The target is the LIM zinc-binding domain-containing protein from Scylla olivacea, and the binder is a 90-residue minibinder.

Target sequence: MRPGQHMILKLQSAGRGPFVSALGKTWCPDHFVCSTGSCRKALIDMGFVEEQGALHCEDCYEKYLAPICGKCDKRVKGDCLNAVGKQFHPECFCCAYCGKIFGSGAFYLEDGLPYCEADWNDLFTTKCVGCGFPIEAGDRWVEALNNNYHSQCFKCSKCHKNLEGQSFFAKGGKPFCKAHAQRGL

Starting binder sequence: QQEEEDEEEVRARTREDFEEVREELRQFLRMLRRFVERHRQIPPRARQQALAMIRILERALERAIGSQFFQRLYRAMMRLFAMIRAMVRQ

Folding the sequences together gives this model.
Amino acid sequence: MRPGQHMILKLQSAGRGPFVSALGKTWCPDHFVCSTGSCRKALIDMGFVEEQGALHCEDCYEKYLAPICGKCDKRVKGDCLNAVGKQFHPECFCCAYCGKIFGSGAFYLEDGLPYCEADWNDLFTTKCVGCGFPIEAGDRWVEALNNNYHSQCFKCSKCHKNLEGQSFFAKGGKPFCKAHAQRGL
Amino acid sequence: QQEEEDEEEVRARTREDFEEVREELRQFLRMLRRFVERHRQIPPRARQQALAMIRILERALERAIGSQFFQRLYRAMMRLFAMIRAMVRQ
């Protein structure tokens, strides 16, 4: 969930004796060291990060191994959010349009970017008046009387005859075929 | 007055009826993008923000459906344009 923050560990009390007990294993003191490149700092008295069995000192982790933020492309050196398959600074996981930070609220995805509900609806959502479901990018649709319809949902309000591609009559903001426009109900 | 009782036939607008407007707005966003990219007076952070918002509006424009959506999008583009002009301080 939050790999950067949760990966920094510290031994709560150092073991006494010829071996180090950590991570459910027993270690030689000479092997309880940073394995990043040629660092080899002893880790018994400092914070460290474990990654797939390898140990790294905090400095090497922050400099070479910390995840890269999916928004700003800089390494995440402290609190880290894991979302949508990417890692983020907490301040970088926010609405792509308005910058609202997602607290406990929902967010929506479009083209890999997160949005708050208000901006998602304003920017990417149009609902069919006939069926109430969204009109998708590949759907055939019509606009009539300032309303949007799937083409297959555009029907006479009384007899439900499909009006796609045909002239129609408006009454009370609703579409009618010719036969039913003159009656009113 | 009395003869106006004949209702006028109305035709629904389709995706094709909006393609000219979509292309006009697409060109407007391209102009804004070029302006932001070429104008050196815009601070780097503000430039990045403007380009990000242009990209979002370009995506939304390709999905736009119906007059009300295009109107909302146009207003958002005008606000962005005003913001960009303010960045230049001219």

All structures here are computed models, and the effects on binding are estimates drawn from them that no experiment has tested.

The first step combined four mutations in the starting binder: E7L, R11S, I56W and I65Y. Binder Glu7, in the first strand, lay close to target Phe169, Ala170, Lys171 and Ala181 with little real contact. Arg11, in a loop, hydrogen-bonded through its side chain to target Ser167 and the backbone of Gly165. Ile56, in the second helix, packed against target Ala96, Tyr97 and Tyr115, and loop residue Ile65 against Thr126, Ile135, Trp141 and Asn148. The set was predicted to be harmful, and the parent sequence stayed as it was. The model settled on no reliable placement for the variant, so new contacts cannot be described. One plausible factor is that Ser11 is too short and uncharged to replace Arg.

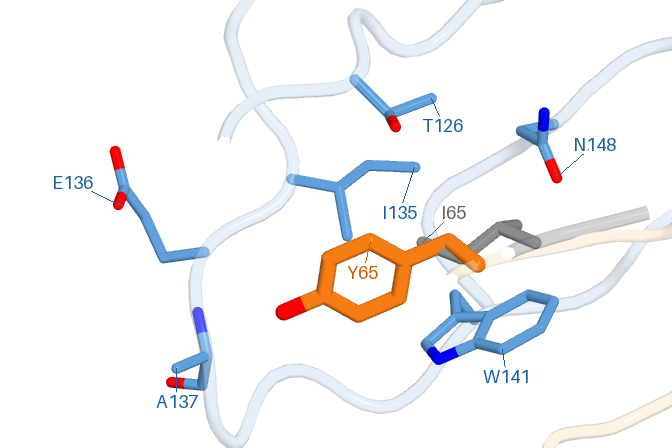
Close-up of I65Y, with the old side chain in gray, the new one in orange, and target residues Thr126, Ile135, Glu136, Ala137, Trp141 and Asn148 in blue. The close-ups each come from a single predicted structure, whose polar contacts are dashed; the text counts only contacts that most of the models share.

The second step tested F18L and R63Q. Binder Phe18, in the first helix, packed on target Trp141 and Glu143. Arg63, in the second helix, formed a salt bridge with target Glu110, hydrogen-bonded to the backbone of Phe124 and packed on that residue. By the model, the pair was less likely to bind, and neither mutation was kept. The variant's pose was again too uncertain to read. Gln63 is neutral and could not have kept the salt bridge, which may have contributed.

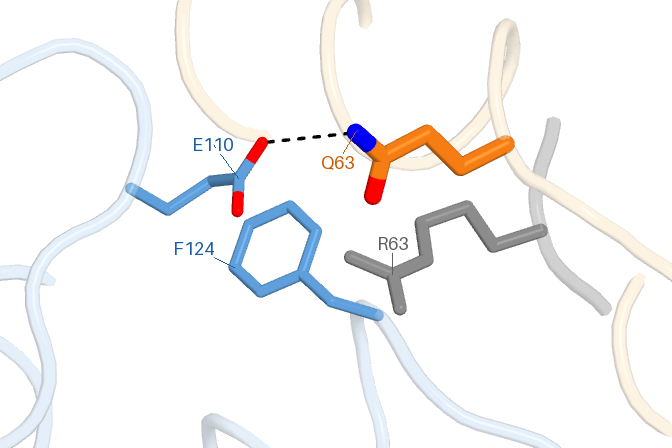
Close-up of R63Q with target residues Glu110 and Phe124.

In the third step the mutations were E9Q, R11Q, I56R and G66M. Loop residue Glu9 hydrogen-bonded to target Ser167 and packed on Ser167 and Phe169; Arg11 and Ile56 had the contacts already described. Gly66, also in a loop, sat near target Trp141, Glu143 and Asn148 with hardly any contact. This combination was expected to reduce affinity and was dropped. No dependable interface was modeled, but I56R probably placed a charge where a hydrophobic side chain had met Ala96 and two tyrosines.

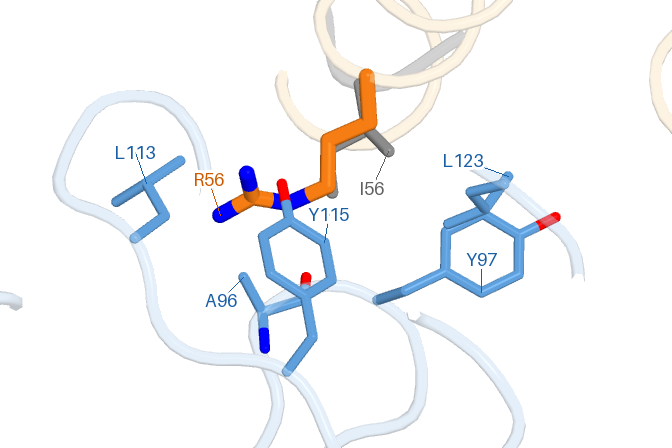
Close-up of I56R, laid onto the earlier design's pose, with target residues Ala96, Tyr97, Leu113, Tyr115 and Leu123.

The fourth step brought together E7Q, A60L, G66S and S67L. Ala60, in the second helix, packed on target Leu123. Ser67, at the third helix, hydrogen-bonded to target Glu143 through both its backbone and its side chain. Glu7 and Gly66 made only marginal contact. The set was predicted to bind more weakly, leaving the parent sequence unchanged. The model gave no trustworthy pose. Leu67 has no hydroxyl group with which to replace the serine side chain's hydrogen bond, a likely cost.

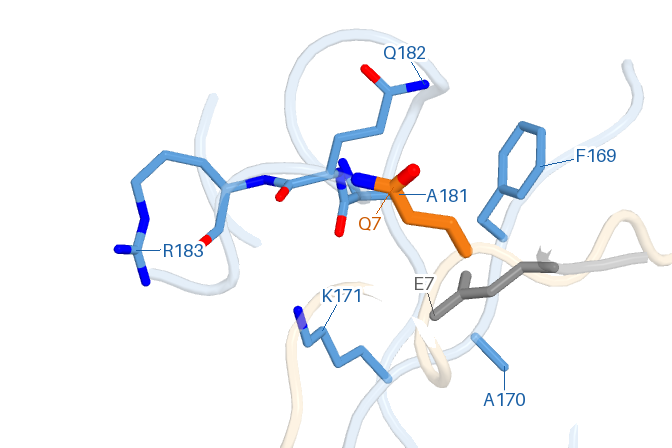
Close-up of E7Q, laid onto the earlier design's pose, with target residues Phe169, Ala170, Lys171, Ala181, Gln182 and Arg183.

The fifth step carried R11Q, A64Y and S67A. Arg11 and Ser67 still made their hydrogen bonds to Gly165 and Ser167, and to Glu143, respectively, while loop residue Ala64 only grazed target Trp141. The model judged the variant less likely to bind, and it was set aside. Its placement was unresolved. Ala67, like Leu67 before it, lacks the hydroxyl, so the loss of that bond may again have mattered, though the three changes cannot be separated.

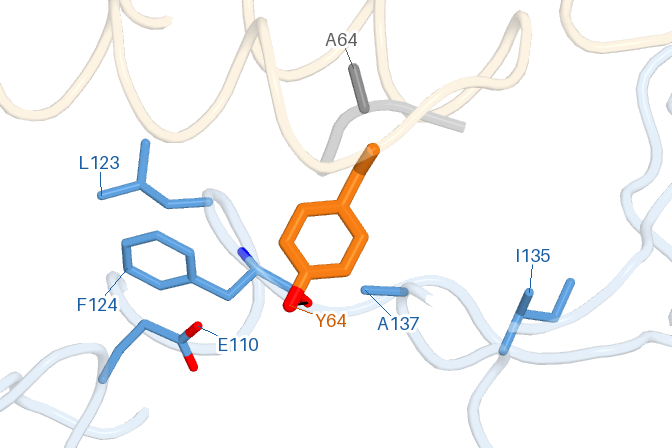
Close-up of A64Y with target residues Glu110, Leu123, Phe124, Ile135 and Ala137.

For the sixth step, T14N, F18K, I56M and A60W were introduced. Loop residue Thr14 lay beside target Trp141 and Val142 without firm contact; Phe18, Ile56 and Ala60 packed as before on Trp141 and Glu143, on Ala96 and the two tyrosines, and on Leu123. The combination was predicted to be harmful and was not carried forward. With no settled pose, the cause stays open, but Trp is far larger than Ala and may have crowded the helix against Leu123.

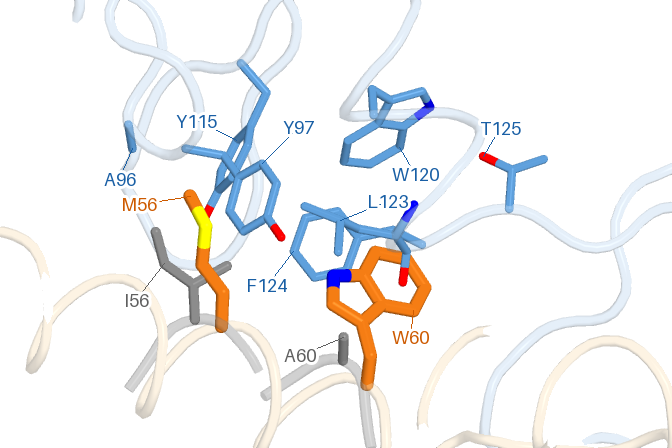
Close-up of I56M and A60W, laid onto the earlier design's pose, with target residues Ala96, Tyr97, Tyr115, Trp120, Leu123, Phe124 and Thr125.

The seventh step consisted of E9D, V10I and T14E. Glu9 touched target Ser167 and Phe169, Val10 paired backbone to backbone with Phe168 and packed on it, and Thr14 remained peripheral. Affinity was expected to fall, so the parent sequence was retained. The model offered no firm pose, and the earlier contacts do not explain why such modest changes at positions 9 and 10, alongside T14E, should cost binding.

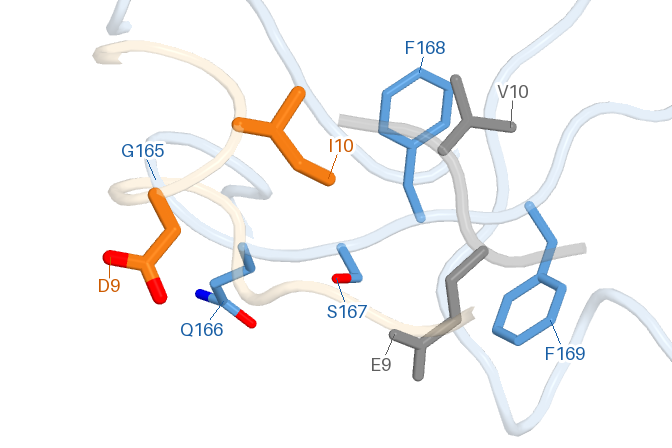
Close-up of V10I and E9D, laid onto the earlier design's pose, with target residues Gly165, Gln166, Ser167, Phe168 and Phe169.

The eighth step paired E9S with F18I. Glu9 had its hydrogen bond to target Ser167, and Phe18 its packing on Trp141 and Glu143. Together they were predicted to be helpful, and both entered the parent sequence. Ser9 came only loosely near Gly165, Gln166 and Phe168, while Ile18 kept Trp141. The binder also shifted: Val10 now packed on Val142 and Phe154, and its backbone pairing moved from Phe168 to Gly165, while Ala12 lost its packing on Val142 and Phe154. The gain may owe more to this new pose than to direct contacts of the two new residues; which mutation drove it is unknown.

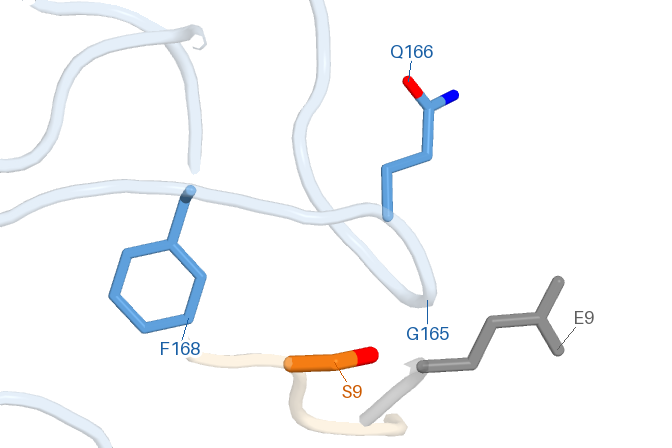
Close-up of E9S, with the old binder laid onto the new pose, and target residues Gly165, Gln166 and Phe168.

The ninth step changed two basic residues, with R13E and R63K. In the updated parent sequence, loop residue Arg13 paired through its backbone with target Trp141 and packed on it, and Arg63 held its salt bridge with Glu110. The double mutant was predicted to bind much more weakly and was rejected. No pose could be relied on. Glu13 reversed the charge close to target Glu143, so repulsion is a reasonable suspicion, although R63K was changed at the same time.

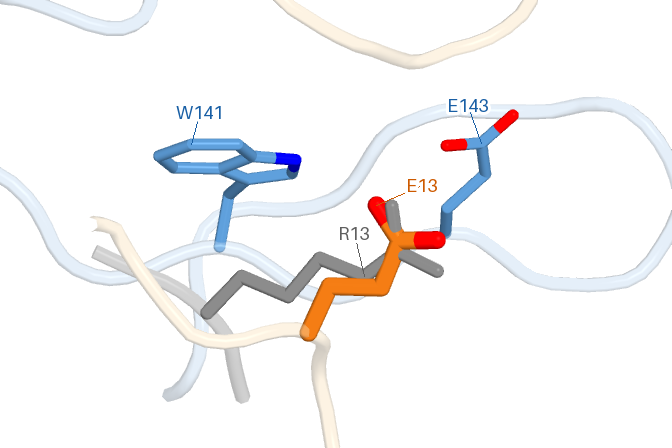
Close-up of R13E, laid onto the earlier design's pose, with target residues Trp141 and Glu143.

The tenth step joined E7S, T14W and R59Y. Glu7 now hydrogen-bonded to target Ser167 and packed on Ser167 and Phe169, and Thr14 packed on Arg140. Arg59, in the second helix, formed salt bridges with Glu110 and Asp111 and packed on both and on Phe124. The model rated the variant less likely to bind, and the parent sequence stood. Ser7 hydrogen-bonded to the backbones of Leu163, Gly165 and Gln166 and packed on Phe168, and Trp14 packed on Trp141. Tyr59 kept its packing and a hydrogen bond to Glu110, but, being uncharged, no salt bridge, a likely loss. The pose also moved, costing Val10 its contacts with Val142, Phe154 and Gly165.

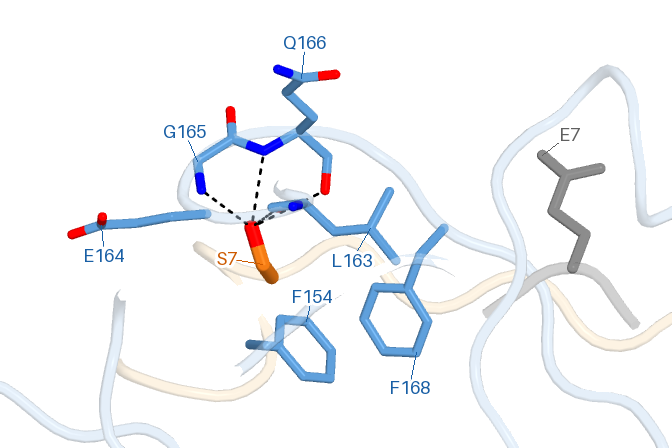
Close-up of E7S, with the old binder laid onto the new pose, and target residues Phe154, Leu163, Glu164, Gly165, Gln166 and Phe168.

In the eleventh step, E3S, D6E, A60L and R72K were made together. Glu3 had no lasting contact with the target. Asp6, in the first strand, packed on Phe169; Ala60 packed on Leu123 and Phe124; and Arg72, in the third helix, hydrogen-bonded to the backbone of Asp122. The set was predicted to be strongly harmful and was discarded. The interface could not be modeled with confidence. D6E and R72K preserved charge, so the bulkier Leu60 is one suspect, but nothing isolates it.

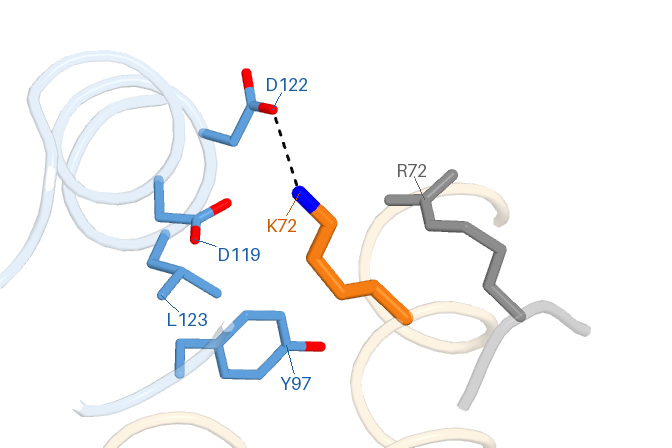
Close-up of R72K with target residues Tyr97, Asp119, Asp122 and Leu123.

The twelfth step introduced E7N, E8G and A52T. Glu7 touched target Ser167 and Phe169, Glu8 paired by backbone with Phe168 and packed on it, and Ala52, in the second helix, had no steady contact. This variant was expected to enhance affinity, and all three mutations were adopted. Asn7 packed on Phe168 and paired with its backbone, Gly8 kept only its backbone pairing, and Thr52 came near Leu113, on which Ile56 now packed. A neutral amide may suit Phe168 better than a charged Glu7 did, but the three effects remain entangled.

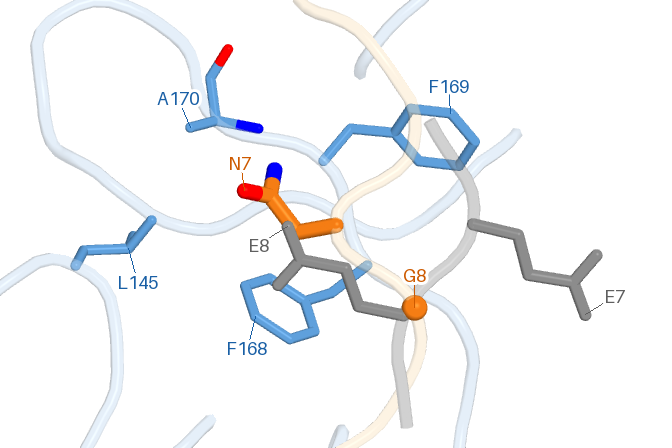
Close-up of E7N and E8G, with the old binder laid onto the new pose, and target residues Leu145, Phe168, Phe169 and Ala170.

The thirteenth step comprised D6M, I65V and G66K. Asp6 packed on target Phe169, Ile65 on Thr126, Ile135 and Trp141, and Gly66 sat close to Trp141, Glu143 and Asn148. The combination was predicted to bind far more weakly, and the parent sequence was kept. No convincing pose emerged. Lys66 is much larger than Gly and may not have fitted the tight loop.

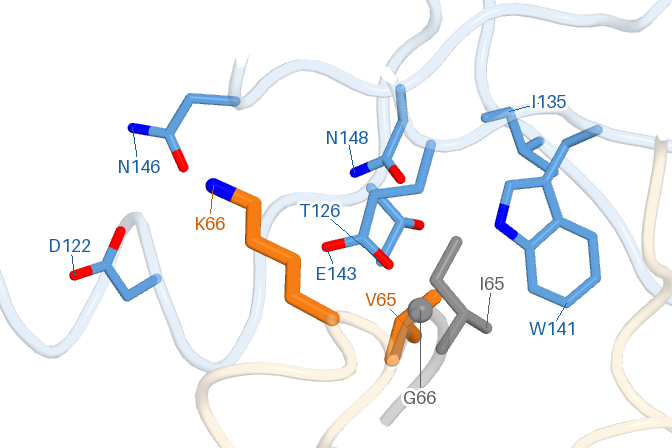
Close-up of I65V and G66K with target residues Asp122, Thr126, Ile135, Trp141, Glu143, Asn146 and Asn148.

The fourteenth step held D6R, S9Y, I56F and F69K. Asp6 packed on Phe169, Ser9 on Gly165 and Gln166, Ile56 on Ala96, Tyr97, Leu113 and Tyr115, and Phe69, in the third helix, on Leu123. By the model, this variant was far less likely to bind, and none of it was retained. Its pose was undefined. Tyr9 put a large ring where a small serine had been, one possible source of strain among four.

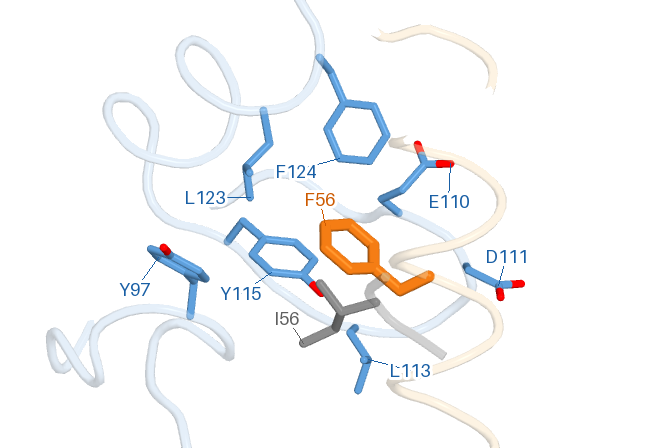
Close-up of I56F with target residues Tyr97, Glu110, Asp111, Leu113, Tyr115, Leu123 and Phe124.

The fifteenth step assembled E4D, N7Q, G8E and F69K. Loop residue Glu4 hovered near target Phe169, Ala170 and Lys171; Asn7 and Gly8 paired with the backbone of Phe168, Asn7 also packing on it; and Phe69 packed on Leu123. The set was predicted to be helpful, and all four mutations joined the parent sequence. Asp4 packed on Phe169, Lys171 and Ala181, and Gln7 reached Leu145, Phe168, Phe169 and Ala170. Glu8 made little contact. Lys69 hydrogen-bonded to the backbones of Asp122 and Thr125, which a phenylalanine side chain could not do; this may have helped, though the same mutation had also appeared in the fourteenth step.

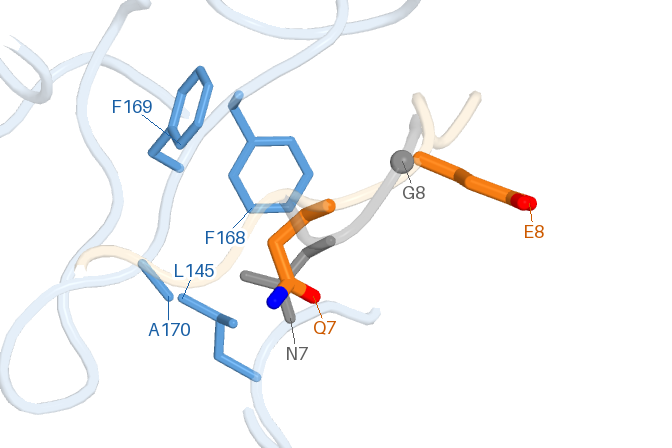
Close-up of N7Q and G8E with target residues Leu145, Phe168, Phe169 and Ala170.

The sixteenth step added Q48R, Q49R and I65V. Gln48 and Gln49, in the second helix, had no steady contact, while Ile65 packed on Thr126, Ile135 and Trp141 and hydrogen-bonded to Thr126 through its backbone. The changes were predicted to be harmless, with no gain, so the parent sequence did not change. Arg49 hydrogen-bonded to the backbones of Ala96 and Tyr97, and Arg48 touched nothing steadily. Val65 kept every contact of Ile65, as might be expected of a similar branched hydrophobic side chain.

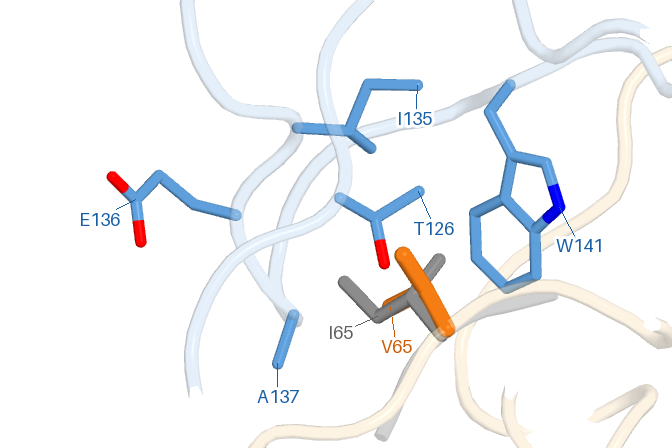
Close-up of I65V with target residues Thr126, Ile135, Glu136, Ala137 and Trp141.

The seventeenth step was D4L, T14R and Q68H. Asp4 packed on Phe169, Lys171 and Ala181; Thr14 lay loosely by Asp139, Arg140 and Trp141; and Gln68, in the third helix, packed on Asn146 and hydrogen-bonded to its backbone. Predicted binding was essentially unchanged, and the mutations were not adopted. Leu4 held Phe169 and Ala181 but not Lys171, Arg14 packed on Arg140, and His68 kept only its packing. Arg13 lost its salt bridge with Glu143, and Arg63 its hydrogen bond to Phe124. Hydrophobic contact by Leu4 may have offset part of these losses.

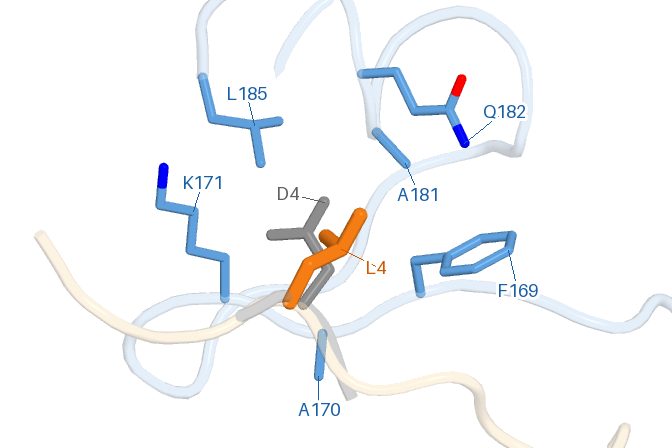
Close-up of D4L with target residues Phe169, Ala170, Lys171, Ala181, Gln182 and Leu185.

The eighteenth step made D4G, S9A and G66A. Asp4 had its packing on Phe169, Lys171 and Ala181, Ser9 packed on Gly165 and Gln166, and Gly66 lay near Trp141, Glu143 and Asn148. The model saw a neutral result, and the parent sequence was left alone. Gly4 barely met the target, while Ala9 retained both of its neighbors and Ala66 stayed marginal. Asp6 exchanged its packing on Phe169 for a salt bridge with Lys178, which may have balanced the lost contacts.

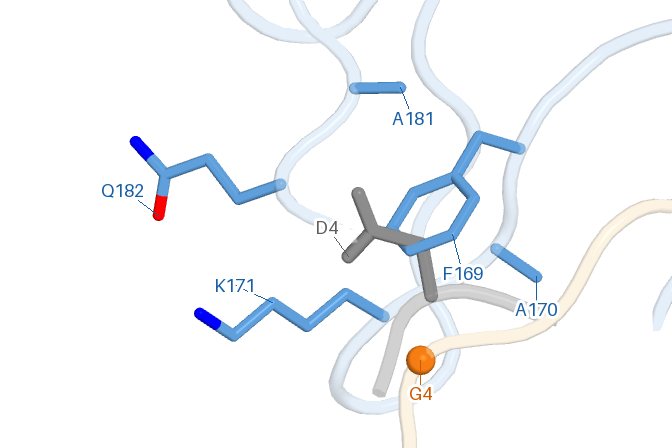
Close-up of D4G with target residues Phe169, Ala170, Lys171, Ala181 and Gln182.

The best design overall was therefore the product of the fifteenth step. It differed from the starting binder by E4D, E7Q, E9S, F18I, A52T and F69K, and was predicted to bind far more tightly.

Final binder sequence: QQEDEDQESVRARTREDIEEVREELRQFLRMLRRFVERHRQIPPRARQQALTMIRILERALERAIGSQKFQRLYRAMMRLFAMIRAMVRQ

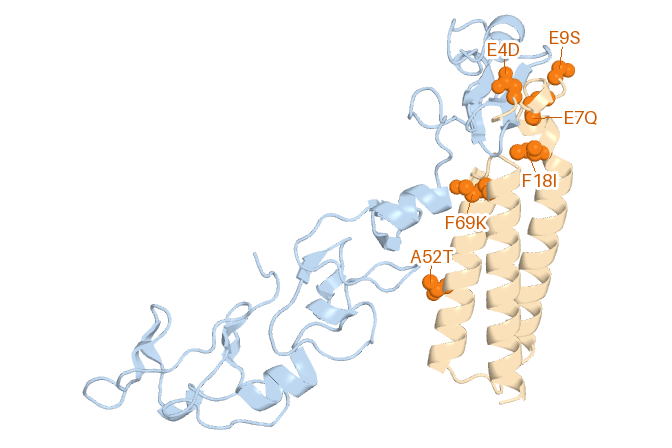
The whole final complex, with the target in pale blue, the binder in pale orange, and the side chains that differ from the start shown as orange spheres.

Taken together, the predictions favored a binder that met this target with three surfaces. The first was the strand and loop near the amino terminus. Position 7 did best with a neutral amide, Asn and then Gln, against target Phe168 and its neighbors, although Gln had also appeared in a losing set. Position 9 favored a small residue: Ser was kept and Ala was tolerated, whereas sets with Asp, Gln or Tyr lost. Position 4 was forgiving.

The second surface was the second helix. Arg59 and Arg63 faced the acidic Glu110, and every set that replaced either one lost, so basic side chains are the safer choice there. Ile56 lay among Ala96, Leu113 and the tyrosines, and sets with Trp, Arg, Met or Phe all failed. Ala60, against Leu123 and Phe124, is best left small, since sets with Leu or Trp also lost.

The third surface surrounded Trp141 and Glu143. It favored Ile at position 18, a branched hydrophobic residue (Ile or, less surely, Val) at 65, and Ser at 67, whose hydroxyl reached Glu143. Position 66 should stay small, and acid at position 13 is best avoided. Lys69 appeared useful near the backbones of Asp122 and Thr125. Because nearly all of these mutations were tested in groups, each preference is a lead to be tested singly, not a settled rule.